Interviewer: A tryptophan, with its broad indole ring, sits on one strand of our target, a bacterial PadR-family transcription regulator domain. The binder is a nanobody, and both chains are numbered sequentially.

Target: MRISPQTIAVLNALQKSSKGWTHGYELSKVTGLKSGTLYPILVRLHDEGWLEAKWEPSREQGRPPRHLYRITAAGSSESKEILQLGEAKRRTQRLAYER

Starting nanobody: QVQLQESGGGLVQAGGSLRLSCTVSGRTRSSNGVGWFRQAAGKGREFVAAMSWGDTEAYHTDSVKGRFTISKDSAKNTMYLQMNSLKPEDTAVYYCAHEPGLGLEGGYGGFTNWGQGTQVTVSS

Predicted complex (target, then binder):
């Protein structure tokens, strides 16, 4: 899987969730990514087996539930390596920073 | 470009059973899912059940638990709604809808494409 800066931000946000499950809108707020960018990332992470999702029961009858997201054990292991490589890369590239 | 087609509706006596089918065409992913909704005359559309293609767990609204079961046949790109112990209050147009999965918005905003609907009529 290709790892964009935006994907790194999402992985970082998922790793910091102390209780595991979080809403998509909270991920959007923490990462600053809008739905058009965030949603495809969540889909790819889920397809890779790094993210799991479940439905949160609706508080209102007849309304569809919302999704909650959590990083998997496999995703946690893989993302730690990716995040450490990303930090090392950022340290070596700071003098030549663009964007 | 996902399209959905419901089938299996009809007239049935109270206490009877029907199985609805929702055939999905177009590209799908394991994180995608289908939700079943229903709309009785003069009322709003209400959620019934949902299931993802890649998961075995299903979600059913409380009013249909124990009577309705969503299931899937991924080889046929088809979701089913088995409806048992039907009551006149289950009379409605039933819609299936594509959920891309992992949507940021709750409610109906998580379902992007809808079928045309199939009428279920339960006589007393």

Designer: Every structure and every shift in binding here comes from computation, not measurement.

Interviewer: The first round is Y59I+L102I, in CDR2 and CDR3. What do the old residues touch?

Designer: That is unknown, since the starting design has no reliable pose. With both mutations, predicted affinity is higher, and this becomes the parent. Ile59 lies against the target's Trp55, Pro57 and Pro65, while Ile102 meets Tyr39, Leu42, Val43, His46 and Tyr69. Branched hydrocarbons plausibly suit these largely nonpolar patches, but neither mutation can take sole credit.

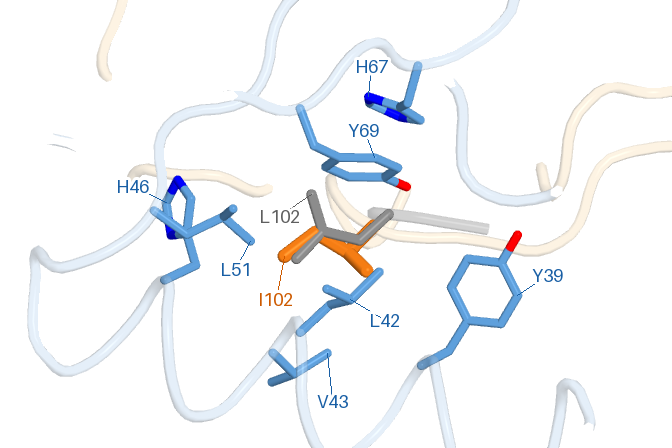
L102I among target residues including Tyr39, Leu42, Val43, His46 and Tyr69, with the old side chain gray, the new one orange and the target blue. Each close-up shows one of several predicted models, with close polar atoms joined by dashes; some don't hold up in repeat predictions, and the text doesn't count them.

Interviewer: What about E99D in CDR3?

Designer: Glu99 touches the target's Trp55 and His67, hydrogen-bonding only to His67. The variant is far more likely to bind, by the model, and becomes the parent. Asp99 hydrogen-bonds to both, so the shorter side chain probably positions its carboxylate better. The binder's Ser52 also gains contact with Trp55, and Ile102 trades the target's Tyr39 for Ala53.

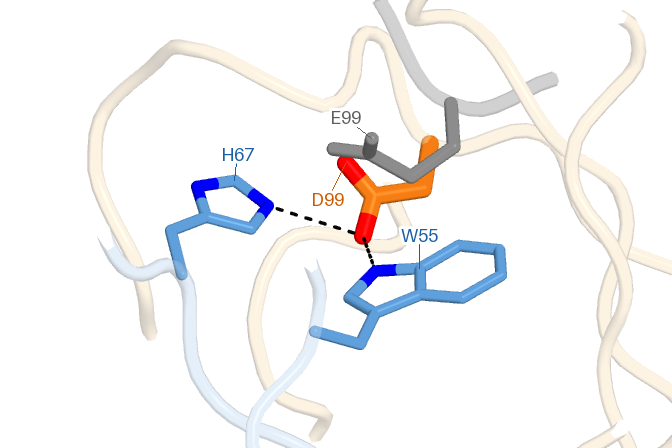
E99D beside the target's Trp55 and His67.

Interviewer: And S52R in CDR2?

Designer: Ser52 rests on that Trp55. Predicted affinity is far lower, so the parent stays. Arg52 touches the target's Lys54 and Trp55 and bonds to the Ala53 backbone, but the binder's Glu105 rearranges its contacts with His67. The long side chain may disturb the fit despite its added contacts.

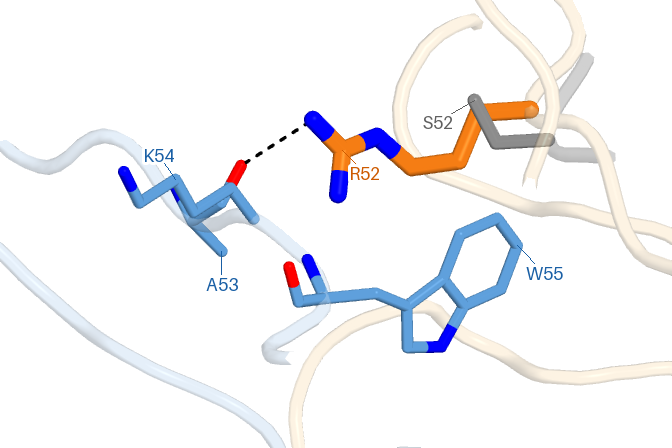
S52R with the target's Ala53, Lys54 and Trp55.

Interviewer: How does G33S in CDR1 fare?

Designer: Gly33 only grazes the target's Trp55. By the model, the variant is far less likely to bind. Ser33 presses on the ring, while the binder's Ser52 loses it, and Phe47 and Thr61 lose packing against the target's Gly62 and Gln61. There may be no room for even a small side chain.

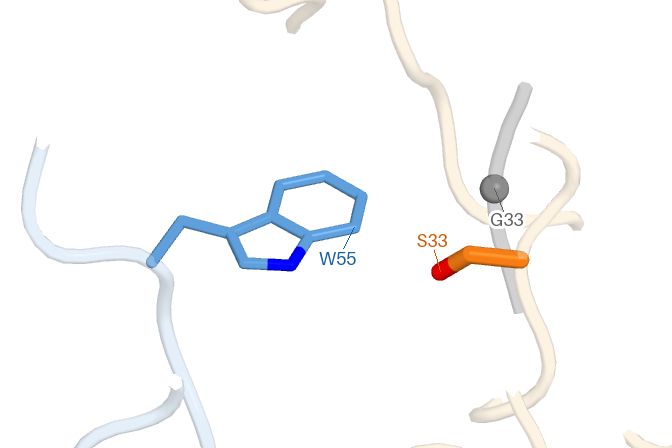
G33S next to the target's Trp55.

Interviewer: Take V34M+G110Y, in CDR1 and CDR3.

Designer: Val34 skims the target's Trp55, and Gly110 its His67. The pair is far less likely to bind, by the model, and no dependable pose emerges. Both add bulk, but this round cannot separate their effects.

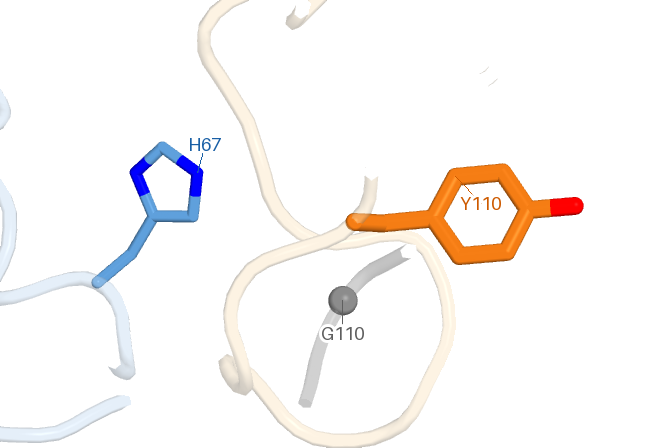
G110Y near the target's His67.

Interviewer: What happens with L104W+Y108L, both in CDR3?

Designer: Leu104 sits against the target's helical Ser35 and Tyr39, and Tyr108 hardly reaches Pro64. Predicted affinity falls a long way. Trp104 only brushes the helix, and Leu108 remains marginal. The indole may fit poorly, though the change at 108 could matter too.

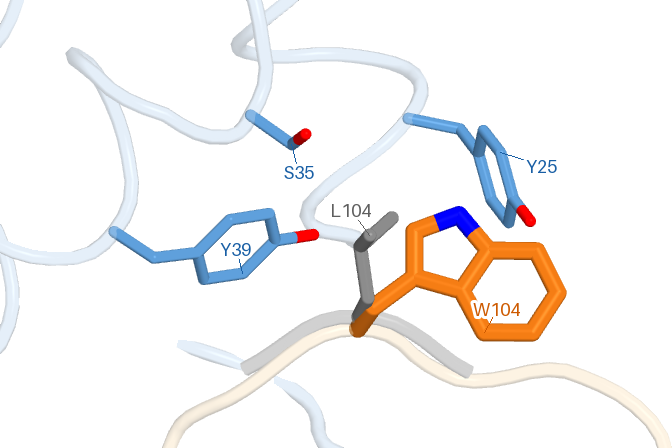
L104W with the target's Tyr25, Ser35 and Tyr39.

Interviewer: And S30H+F111H, in CDR1 and CDR3?

Designer: Ser30 has slight contact with the target's His46, while Phe111 lies on Trp55 and Pro65. The model makes this variant far less likely to bind and finds no convincing pose. A polar imidazole may be a poor substitute for phenyl on those rings, but His30 could share the blame.

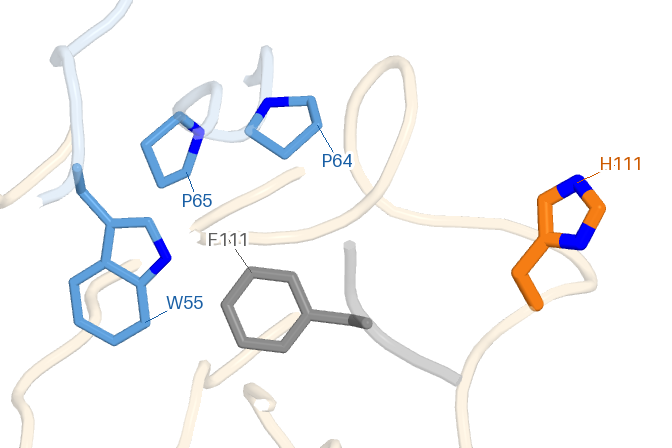
F111H laid onto the parent's pose, with the target's Trp55, Pro64 and Pro65.

Interviewer: What of S31P+L104S, in the same two loops?

Designer: Ser31 grazes the target's His46, and Leu104 covers Ser35 and Tyr39. Predicted affinity is higher, making this the new parent. Pro31 now sits against His46, and Ser104 keeps only Tyr39. Proline may steady CDR1 while adding contact, although the gain belongs to the pair.

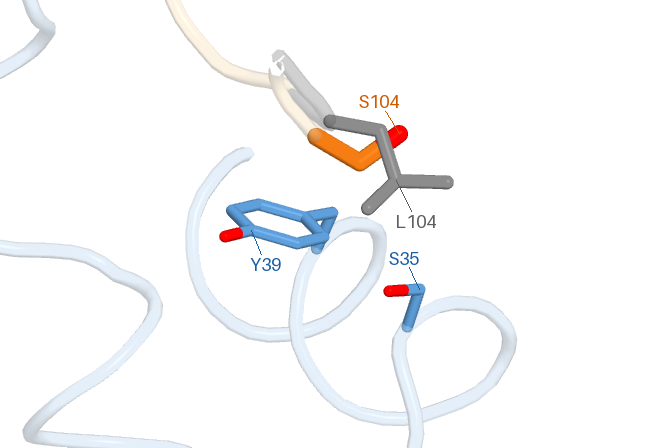
L104S beside the target's Ser35 and Tyr39.

Interviewer: Then P31I+I102G?

Designer: Pro31 has that His46 contact, and Ile102 nestles among the target's Leu42, Val43, His46, Ala53 and Tyr69. The result is much lower predicted affinity. Ile31 finds no lasting partner, Gly102 offers just a backbone hydrogen bond to Tyr69, and the binder's Glu105 leaves Arg66 and His67. Emptying the nonpolar patch is a likely cost, though both positions lose packing.

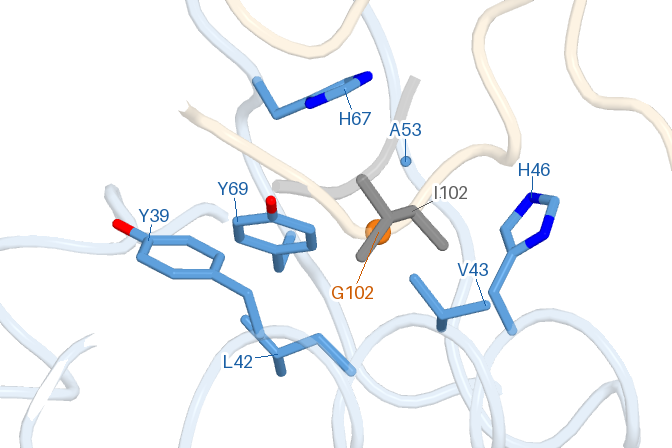
I102G facing target residues including Leu42, Val43, His46, Ala53 and Tyr69.

Interviewer: What does R29F do in CDR1?

Designer: Arg29 leans on the target's Val43 and forms a salt bridge with Asp47. This variant is far less likely to bind, by the model. Phe29 keeps Val43 but cannot pair with the acid, and some distant contacts with Gln61 and His67 go. Nonpolar contact alone seems insufficient.

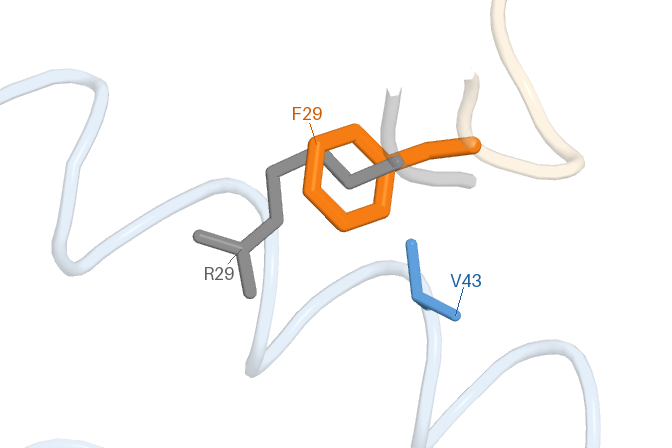
R29F by the target's Val43, with the old binder laid onto the new pose.

Interviewer: And R29D?

Designer: Starting from the same arginine, predicted affinity is again far lower. Asp29 holds no stable contact, and the binder's Gly103 loses its backbone bonds to the target's His67 and Tyr69. Asp47 may repel the new acid, but the missing positive charge would explain both substitutions.

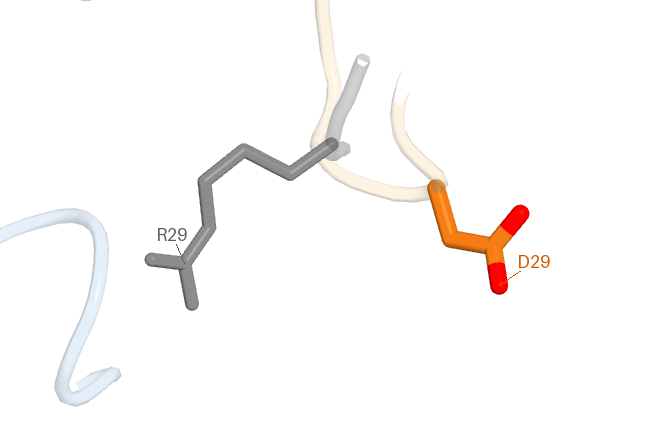
R29D, with the old binder laid onto the new pose and no target residue close enough to draw.

Interviewer: How about G107V+F111L in CDR3?

Designer: Gly107 makes a backbone hydrogen bond to the target's Arg63, and Phe111 spans Trp55, Pro64 and Pro65. By the model, binding is far less likely, with no trustworthy pose. Valine may restrict the loop, or leucine may cover the rings less well than phenylalanine.

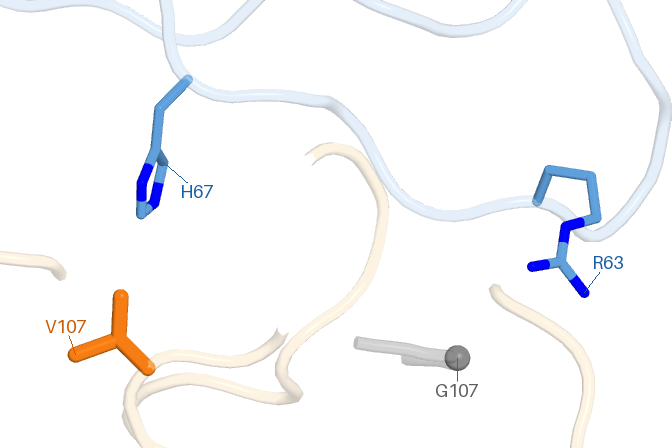
G107V laid onto the parent's pose, with the target's Arg63 and His67.

Interviewer: What about G103Y, also in CDR3?

Designer: The Gly103 backbone hydrogen-bonds to the target's His67 and Tyr69. Predicted affinity drops sharply. Tyr103 reaches Tyr39 and keeps the His67 bond, but the Tyr69 bond disappears, and the binder's Asp99 and Glu105 lose contacts. Glycine probably lets the loop lie close along the strand.

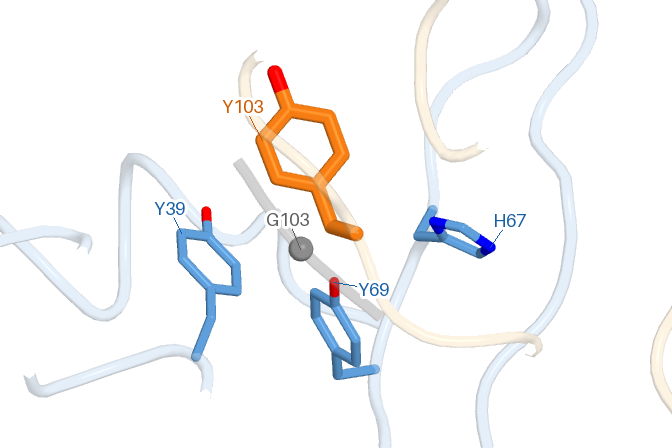
G103Y with the target's Tyr39, His67 and Tyr69.

Interviewer: And D99E+S104V?

Designer: Asp99 bonds to the target's Trp55 and His67, and Ser104 touches Tyr39. Together the mutations leave the design far less likely to bind, by the model. Glu99 retains only His67, and Val104 scarcely meets Tyr39. This agrees with the earlier preference for aspartate, although valine may contribute.

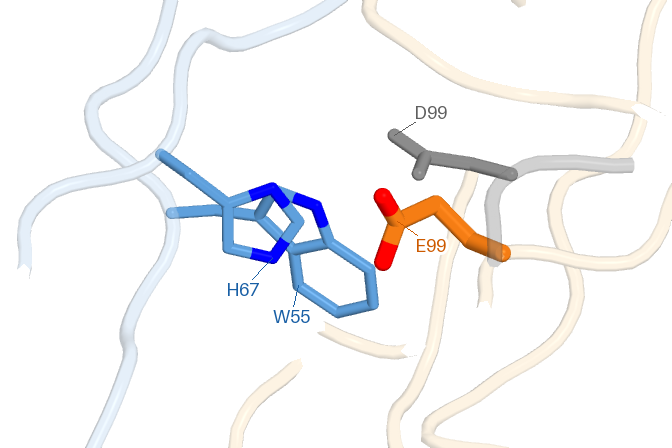
D99E beside the target's Trp55 and His67.

Interviewer: What does G110Y do alone?

Designer: Gly110 just brushes the target's His67. Predicted affinity is far lower, and no reliable pose forms. So this mutation does harm without V34M. The contacts don't show why, but crowding or an altered loop shape is plausible.

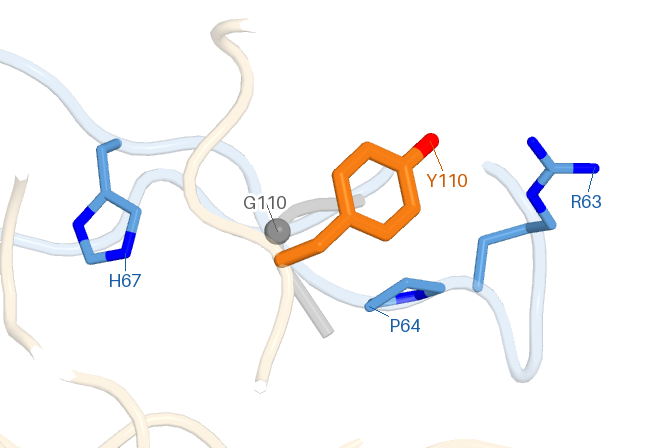
G110Y near the target's Arg63, Pro64 and His67.

Interviewer: Consider G101F+I102D in CDR3.

Designer: Gly101 lightly touches the target's Ala53, His67 and Tyr69, while Ile102 fills its nonpolar patch. The model rates binding as far less likely. Phe101 settles on Ala53, Trp55 and His67, but Asp102 only skims Tyr39 and Val43, and the binder's Gly103 loses both backbone bonds. A carboxylate probably suits that patch badly, and the ring may also displace the loop.

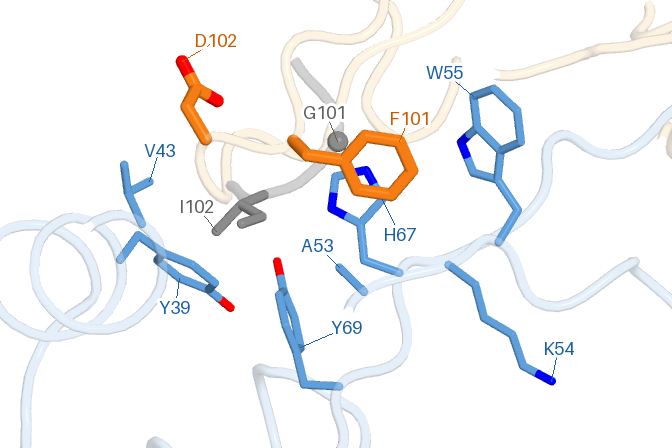
G101F+I102D with target residues including Tyr39, Val43, Ala53, Trp55 and His67.

Interviewer: And Y108F?

Designer: The binder's Tyr108 makes only glancing contact with the target's Pro64. Predicted affinity is about the same, so the parent stays. Phe108 is just as peripheral, which suggests the hydroxyl matters little.

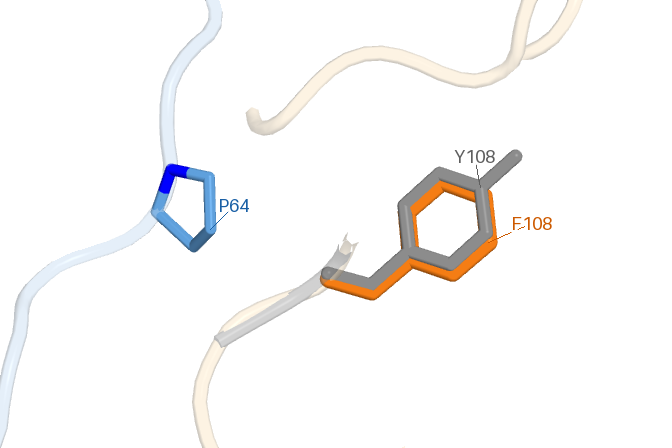
Y108F near the target's Pro64.

Interviewer: Which design comes out best?

Designer: The one carrying S31P+Y59I+E99D+I102's isoleucine from L102I, together with L104S. Its modelled interface is confident, and its predicted affinity is far higher than at the start.

Best design: QVQLQESGGGLVQAGGSLRLSCTVSGRTRSPNGVGWFRQAAGKGREFVAAMSWGDTEAIHTDSVKGRFTISKDSAKNTMYLQMNSLKPEDTAVYYCAHDPGIGSEGGYGGFTNWGQGTQVTVSS

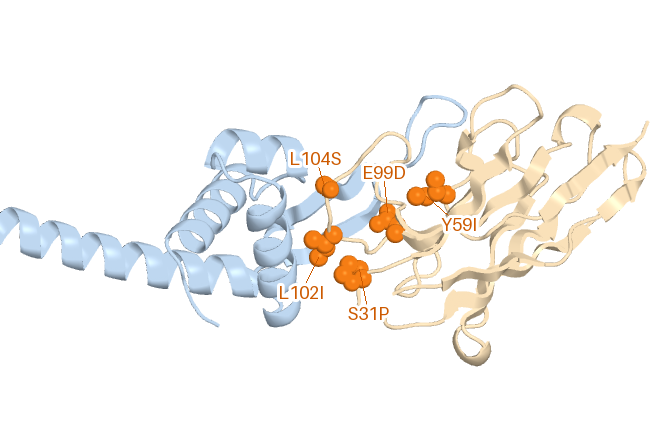
The whole final complex, with the target pale blue, the binder pale orange and side chains that differ from the start as orange spheres.

Interviewer: So what does this target want from a binder?

Designer: The predictions favor a short acid at binder position 99, bonding to the target's Trp55 and His67, with Ile59 and Phe111 covering Trp55 and the nearby prolines. On the helical side, they favor a branched nonpolar residue at 102 and a positive charge at 29 facing Asp47, with Pro31 and Ser104 supported as a pair. The binder's Gly103 and Glu105 follow the His67 strand, while framework residues, including Phe47 and Thr61, hold the target's loop from Gln61 to Pro65.

They disfavor added bulk at binder positions 33, 52, 103 and 110, loss of the charge at 29 and, on evidence from paired mutations, stripping the nonpolar side chains from 102 or 111. A new contact is a poor trade when established ones are lost to make room for it.